Designing a minibinder against a Sphingomonas helix-turn-helix protein

The target was a helix-turn-helix domain-containing protein from Sphingomonas.

Target sequence: MDSNLTMLAALELAVRRIGGQSATARCRGVSQPTVHNWLRKAKKCPPEHVLGMEAASEVSRHDLRPDLYPREDATPTPAAPPLIEQARS

Starting binder sequence: MSKKLIELAEEAIKIGKEAEKDPLSEKNQERVKRVARALAIEAGDEQMLKDAEFMNGKLSDDEESNLDVYEWVEDIGEDVLLQEELANQ

Computed backbone of the complex, before any changes:
């Protein structure tokens, strides 16, 4: 619940920094209704656009999709395989 | 100054919000179709006009589909206002 609001806020900031939904659409090679759907329906940046949105907006991949790009210190005590970080960068 | 463009953008937001209150109304569907096209034409934006035709084609007897179009019309109105604000800085 709170994660979706955080991801949405990051997406909203990224879209605003790029110059709006139409400018974002041109930047990502998608339609403006697609960007509308990111904001109104998905409420998060789609996985395939995270790095491009980071590059265009300077909003961090860790803020856009923390579930896909966790910070290095976000990994809890490893009871499971370590070294997950290097696969995610 | 793009006074007509700003007026159409504000009208699009108003019409979208009004249409959300009665989403299946054929009169509201028609008002939304007209303002979306008018805004795109006034903006001189061929891609926005294509997007408007795509979204307008989703208007139907399905309340959720229509609500999506109305929210989208609000979003393009807000997008135009943002672009005009940035241009006037």
């Amino acid at each position: 619940m709170d994660s979706n609001l955080t991801m949405l806020a990051a997406l909203e900031l990224a879209v605003r920094r790029i110059g709006g939904q139409s400018a974002t659409a041109r930047c990502r090679g998608v339609s403006q209704p697609t960007v509308h759907n990111w904001l109104r329906k998905a409420k998060k940046c789609p996985p395939e656009h995270v790095l491009g949105m980071e590059a265009a907006s300077e909003v961090s991949r860790h803020d856009l999709r923390p579930d896909l790009y966790p910070r290095e210190d976000a990994t809890p005590t490893p009871a499971a395989p370590p070294l997950i970080e290097q696969a995610r960068s | 100054m793009s006074k007509k463009l700003i007026e159409l953008a504000e009208e699009a937001i108003k019409i979208g919000k009004e249409a959300e209150k009665d989403p299946l109304s054929e009169k509201n569907q028609e008002r939304v179709k007209r303002v979306a096209r008018a805004l795109a034409i006034e903006a001189g934006d061929e891609q926005m006009l294509k997007d408007a035709e795509f979204m307008n084609g989703k208007l139907s007897d399905d309340e959720e589909s229509n609500l999506d179009v109305y929210e989208w019309v609000e979003d393009i109105g807000e997008d135009v206002l943002l672009q005009e604000e940035l241009a006037n800085q």

All structures here were modelled, so every effect on binding is a prediction, not a measurement.

Mutant 1. The starting design served as the first parent, meaning the best design so far. The mutation D68L replaced an aspartate in binder helix 4 that hydrogen-bonded to target H36. Predicted binding was weaker, and the mutant was dropped. It could not be placed reliably on the target, perhaps because leucine, though similar in size, cannot accept a hydrogen bond.

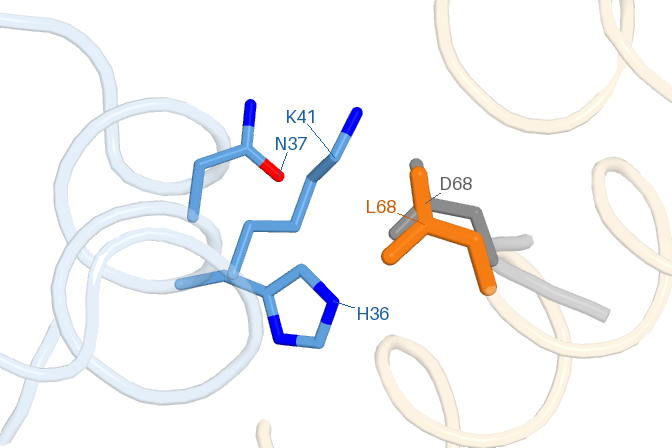
D68L near target H36, N37 and K41, with the old side chain in gray, the new one in orange and target residues in blue. Dashes in these pictures mark polar contacts in a single prediction; only those that persist from model to model count as bonds in the text.

Mutant 2. D51T and Q83Y were made together. D51, in binder helix 3, had rested against target P33, while Q83, in helix 4, had hydrogen-bonded to the backbone of target G19. The modelled interface deteriorated sharply, and the parent stayed. No dependable binding position emerged. Either contact may have been disturbed, and the two effects could not be separated.

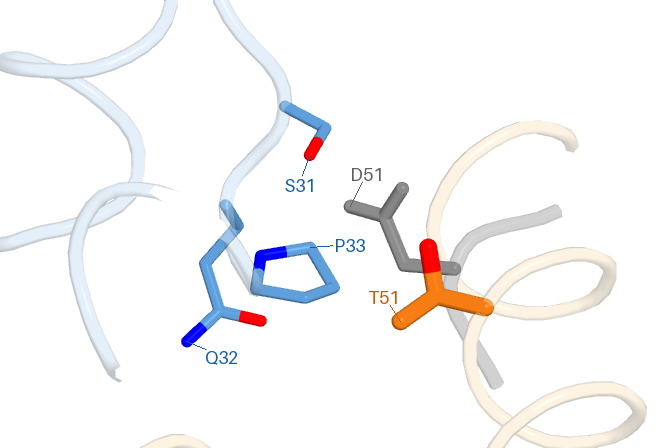
D51T beside target S31, Q32 and P33.

Mutant 3. D68I again changed the binder aspartate that bonded to target H36. Predicted binding was much weaker than the parent's, and the mutation was discarded. The complex was too uncertain to read. Like leucine, isoleucine has no polar group to offer the histidine, and its branching near the backbone may also have suited the helix poorly.

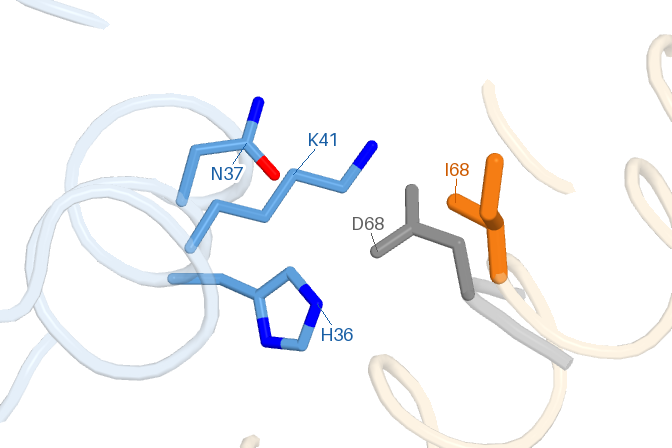
D68I with target H36, N37 and K41.

Mutant 4. V35I in binder helix 2 was paired with Q47E in helix 3. Neither original residue made lasting contact with the target. The modelled interface improved, and this mutant became the parent. The new residues made no lasting contact either, but salt bridges appeared from binder D68 to target K41 and from binder E85 to target R16. Altered internal packing or added negative charge might have helped indirectly, though neither mutation could be credited alone.

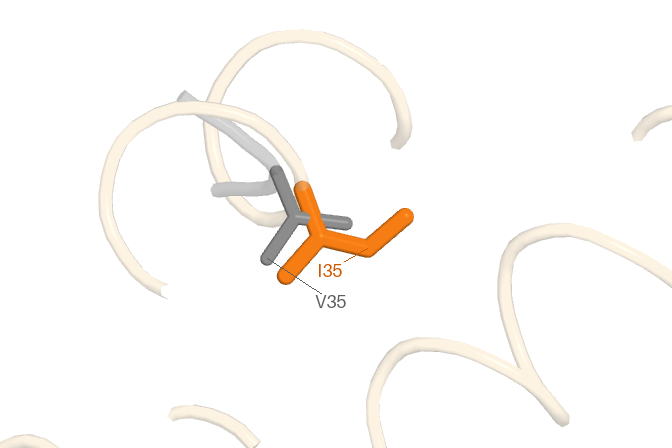
V35I, with no target residue near enough to draw.

Mutant 5. E71Q and L86P both fell in binder helix 4. E71 had lain against target R40 and formed a salt bridge with K41, and L86 had touched target G19. Predicted binding weakened, so neither was kept. Q71 still met R40 but lacked the salt bridge, and P86 lost steady contact with the target. Binder D79 gained contact with target S22, while E85 lost its bridge to R16. Proline may have disrupted the end of the helix, but the lost charge could also have contributed.

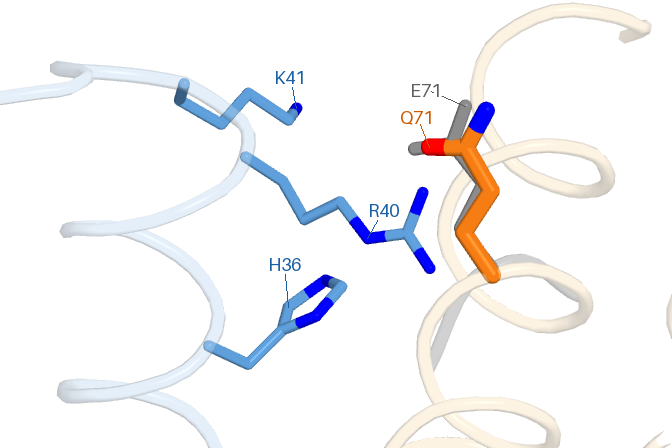
E71Q among target H36, R40 and K41.

Mutant 6. E71D shortened the binder glutamate that contacted target R40 and K41, while preserving its charge. Predicted binding was essentially unchanged, and the parent was retained. D71 only grazed target H36 and R40, and binder E74 lost its salt bridge to R40. These particular contacts therefore seemed dispensable, at least with an acid still at position 71.

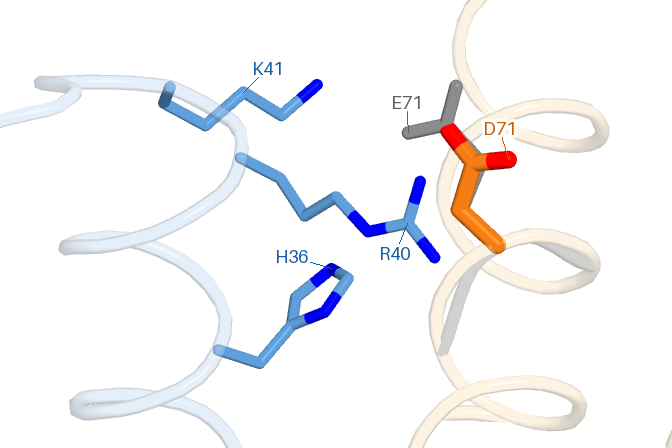
E71D facing target H36, R40 and K41.

Mutant 7. E71D was combined with Q83E, changing both the binder's contact with target R40 and K41 and its hydrogen bond to the G19 backbone. The modelled interface deteriorated, and the pair was set aside. D71 again made only glancing contact, while E83 exchanged the backbone bond for a salt bridge with target R26. Since E71D alone had been neutral, Q83E was the likelier cause. Glutamine can donate a hydrogen bond to a backbone carbonyl and charged glutamate cannot, a loss the new bridge apparently failed to repay.

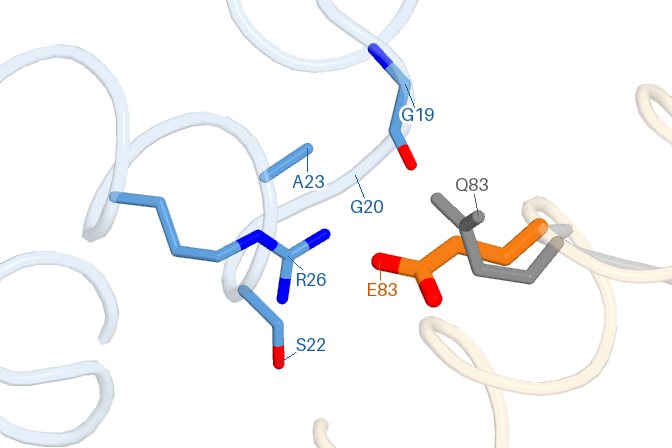
Q83E with target G19, G20, S22, A23 and R26.

Mutant 8. D79G removed a side chain from binder helix 4. The aspartate had nestled against target G20 and Q21 and hydrogen-bonded to the backbone of Q21 and S22, as well as to the S22 side chain. Predicted binding became far weaker, and the parent stood. No trustworthy arrangement of the complex was found. A carboxylate suits the exposed backbone NH groups at the start of a target helix, and glycine probably left them without a partner.

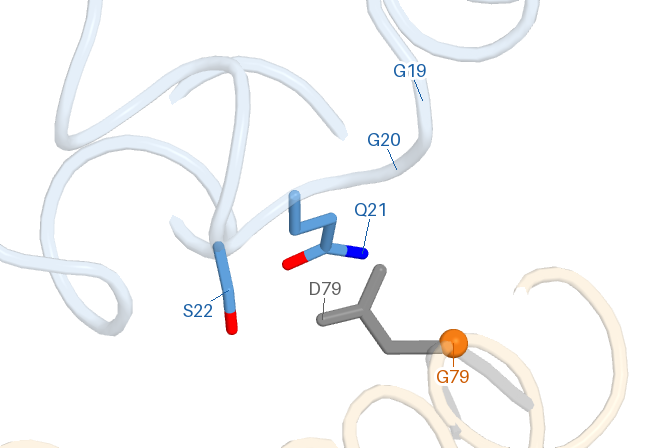
D79G, laid onto the parent's pose, near target G19, G20, Q21 and S22.

Mutant 9. L82A trimmed a leucine in binder helix 4 that had leaned on target R16 and G19. The result was a large deterioration in the modelled interface, and the leucine was kept. The mutant's position on the target was uncertain. Alanine was probably too short to cover the glycine and the hydrocarbon stem of the arginine.

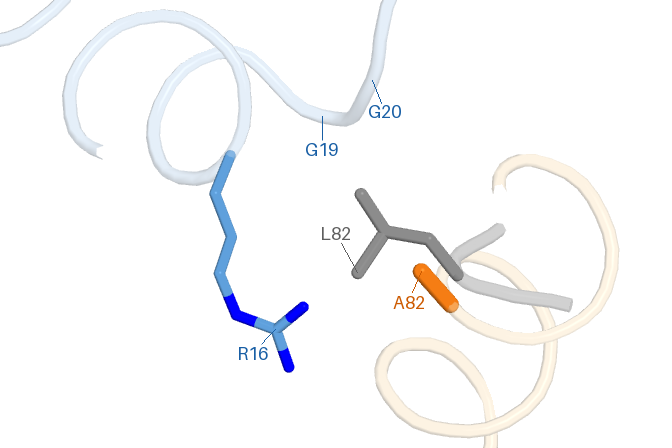
L82A, superimposed on the parent's pose, with target R16, G19 and G20.

Mutant 10. D79Y put an aromatic ring in place of the binder aspartate that engaged target G20, Q21 and S22. Binding was predicted to be much weaker, so the mutant was abandoned. It had no convincing docked position. Tyrosine likely could neither fit so close to the target backbone nor reproduce the carboxylate's hydrogen bonds.

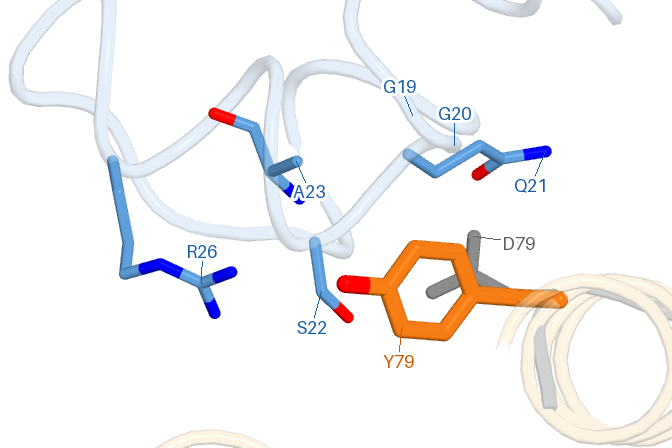
D79Y, overlaid on the parent's pose, with target G19 through A23 and R26.

Mutant 11. N56F replaced an asparagine in binder helix 3 that had no persistent contact with the target. Predicted binding was stronger, and this mutant became the parent. F56 did not engage the target either, so the contacts did not explain the gain. Better packing within the binder was one possibility.

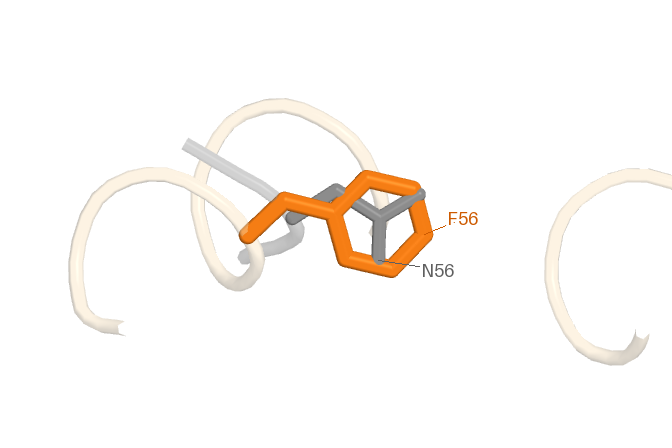
N56F, with no target residue close enough to show.

Mutant 12. E71Y and W72F changed neighbours in binder helix 4. In this parent, E71 touched target R40, while W72 lay against target Q32 and H36 and hydrogen-bonded to Q32. The modelled interface deteriorated greatly, and both mutations were rejected. No reliable complex was obtained. Phenylalanine lacks tryptophan's ring NH and some of its surface, while tyrosine removed a negative charge near R40. Either change could have been responsible.

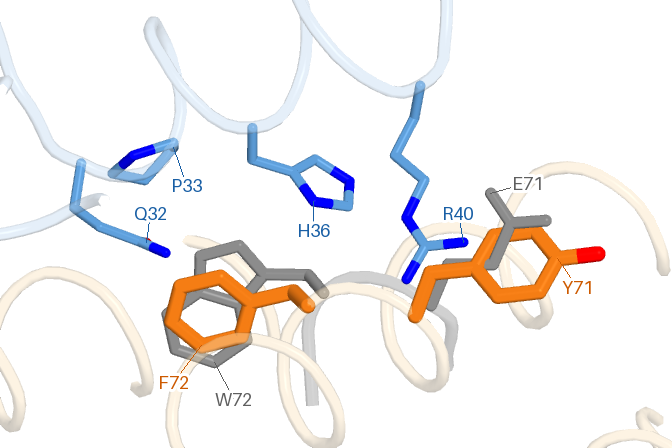
W72F and E71Y with target Q32, P33, H36 and R40.

Mutant 13. E84D shortened an acidic residue in binder helix 4 that made no steady contact with the target. The modelled interface improved, and the mutation was carried forward in a new parent. D84 also lacked a regular target partner and had the same charge, leaving the gain without a clear explanation.

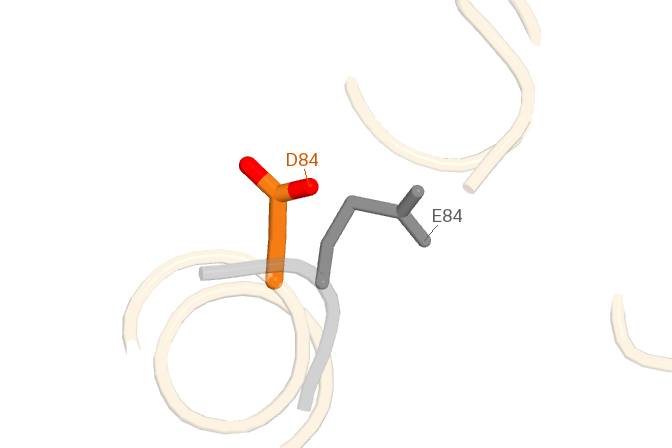
E84D, with no target residue within drawing range.

Mutant 14. D79T gave the binder a small, neutral, polar residue where aspartate had fitted against target G20 and bonded to Q21 and S22. Far weaker predicted binding followed, and the aspartate stayed. The mutant could not be docked with any certainty. Modest size and polarity were apparently not enough, since a hydroxyl lacks a carboxylate's charge and paired oxygens.

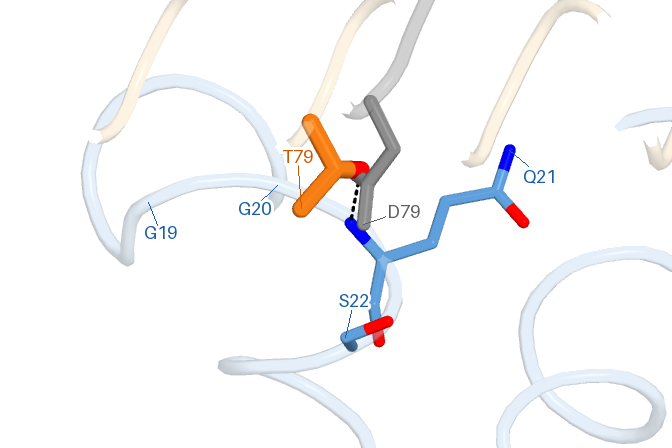
D79T beside target G19, G20, Q21 and S22.

Mutant 15. D68Y replaced a binder aspartate that now hydrogen-bonded to target H36 and both touched and formed a salt bridge with K41. Predicted binding was weaker, and the parent remained. Y68 spread across target H36, R40 and K41 and hydrogen-bonded to N37. However, the original H36 bond and K41 bridge were gone, as was the bridge from binder E74 to target R40. Broader contact seemed a poor substitute for the acid.

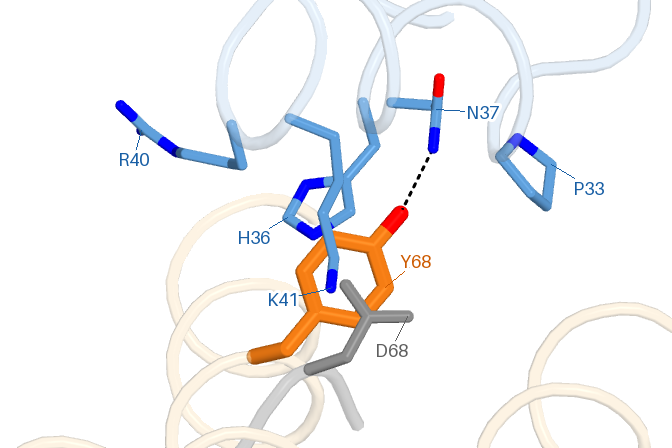
D68Y among target P33, H36, N37, R40 and K41.

Mutant 16. W72H changed only the binder tryptophan that covered target Q32 and H36 and hydrogen-bonded to Q32. The modelled interface deteriorated severely, and the mutant was not kept. Its placement was unresolved. Histidine also has a ring NH, so the loss suggested that the size and reach of tryptophan mattered.

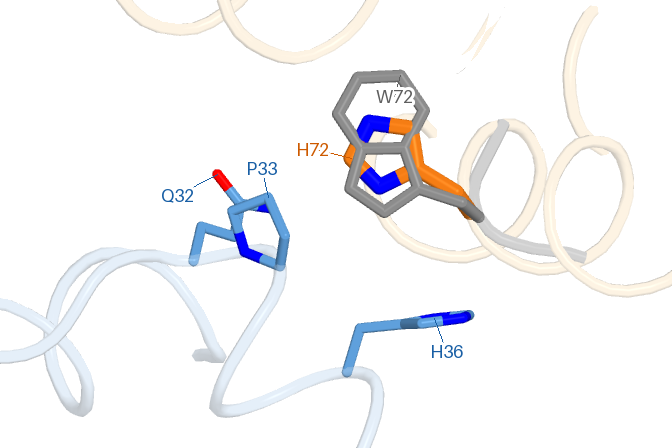
W72H with target Q32, P33 and H36.

Mutant 17. D68T substituted threonine for the binder aspartate that linked target H36 and K41. Predicted binding was much weaker, leaving the parent in place. T68 hydrogen-bonded to K41 but offered neither the salt bridge nor the H36 bond. Binder E74 also lost its bridge to target R40, and binder D75 no longer lay snugly against target Q21. Every replacement at position 68 had removed the carboxylate, the likeliest common cause of the losses.

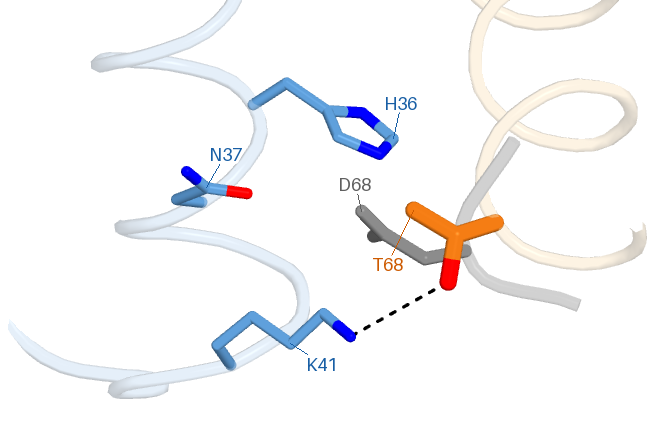
D68T near target H36, N37 and K41.

Mutant 18. E71Q and D79Q neutralized two binder acids, the first touching target R40 and the second engaging target G20, Q21 and S22. The modelled interface deteriorated by a wide margin, and neither was adopted. Q71 still touched R40. Q79 kept the hydrogen bonds to Q21 and S22, but now rested against S22 instead of G20 and Q21. Hydrogen bonds alone may not have sufficed without aspartate's charge and short reach, although E71Q could have shared the blame.

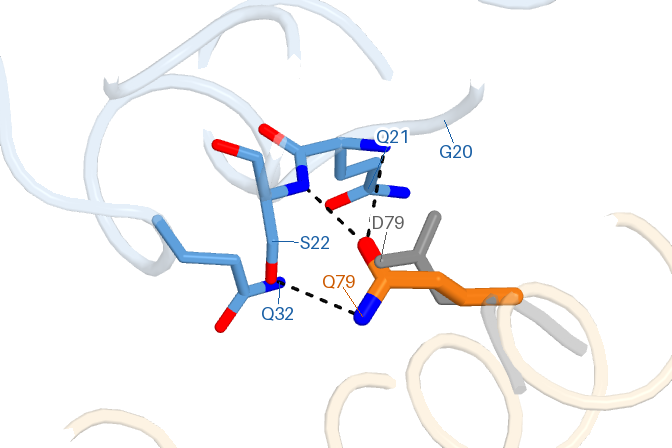
D79Q with target G20, Q21, S22 and Q32.

Mutant 19. L82E placed an acid where the binder leucine had lain along target R16. Predicted binding was far weaker, and the parent was kept. The mutant had no well-defined position on the target. Although glutamate could in principle pair with arginine, this result and L82A together suggested a need for nonpolar bulk.

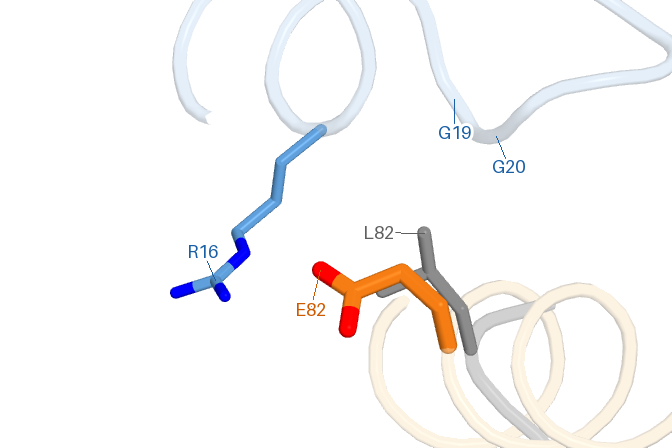
L82E beside target R16, G19 and G20.

The best design overall was mutant 13, carrying V35I, Q47E, N56F and E84D. Its interface was modelled with confidence, and its predicted binding was far stronger than the starting design's, although none of the four mutated residues steadily touched the target.

Final binder sequence: MSKKLIELAEEAIKIGKEAEKDPLSEKNQERVKRIARALAIEAGDEEMLKDAEFMFGKLSDDEESNLDVYEWVEDIGEDVLLQDELANQ

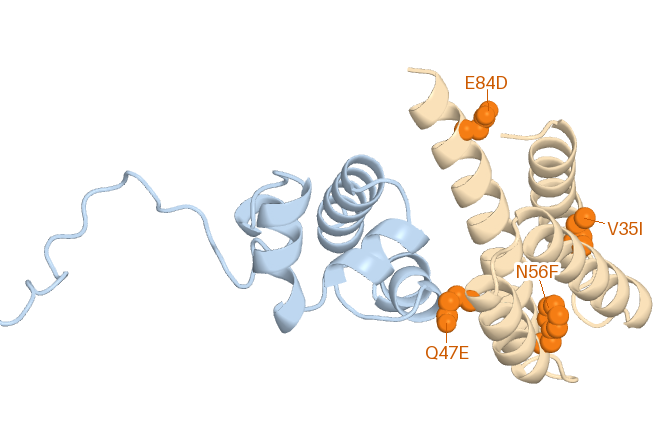
The final complex, with the target in pale blue, the binder in pale orange and side chains that differ from the start as orange spheres.

For this target, the predictions favored an acidic face on binder helix 4, interspersed with large hydrophobic residues. They called for aspartate at binder position 79 to meet the backbone of target Q21 and S22, and aspartate at 68 to link target H36 and K41. They also favored tryptophan at 72 against target Q32 and H36, leucine at 82 along target R16, and probably glutamine at 83 for the target G19 backbone. Position 71 accepted either acid.

Other contacts in the final model were never tested individually. Binder D75 joined target Q21, H36 and R40, while binder E74 and E85 paired with target R40 and R16, respectively. Binder L86 touched target G19, and binder D51 and M55 rested on target P33.

The predictions argued against removing the carboxylates at 68 and 79, shrinking W72 or L82, or putting an acid at 82, even where a new hydrogen bond or charge pair looked attractive. They favored preserving these contacts and seeking gains at binder positions that did not directly touch the target.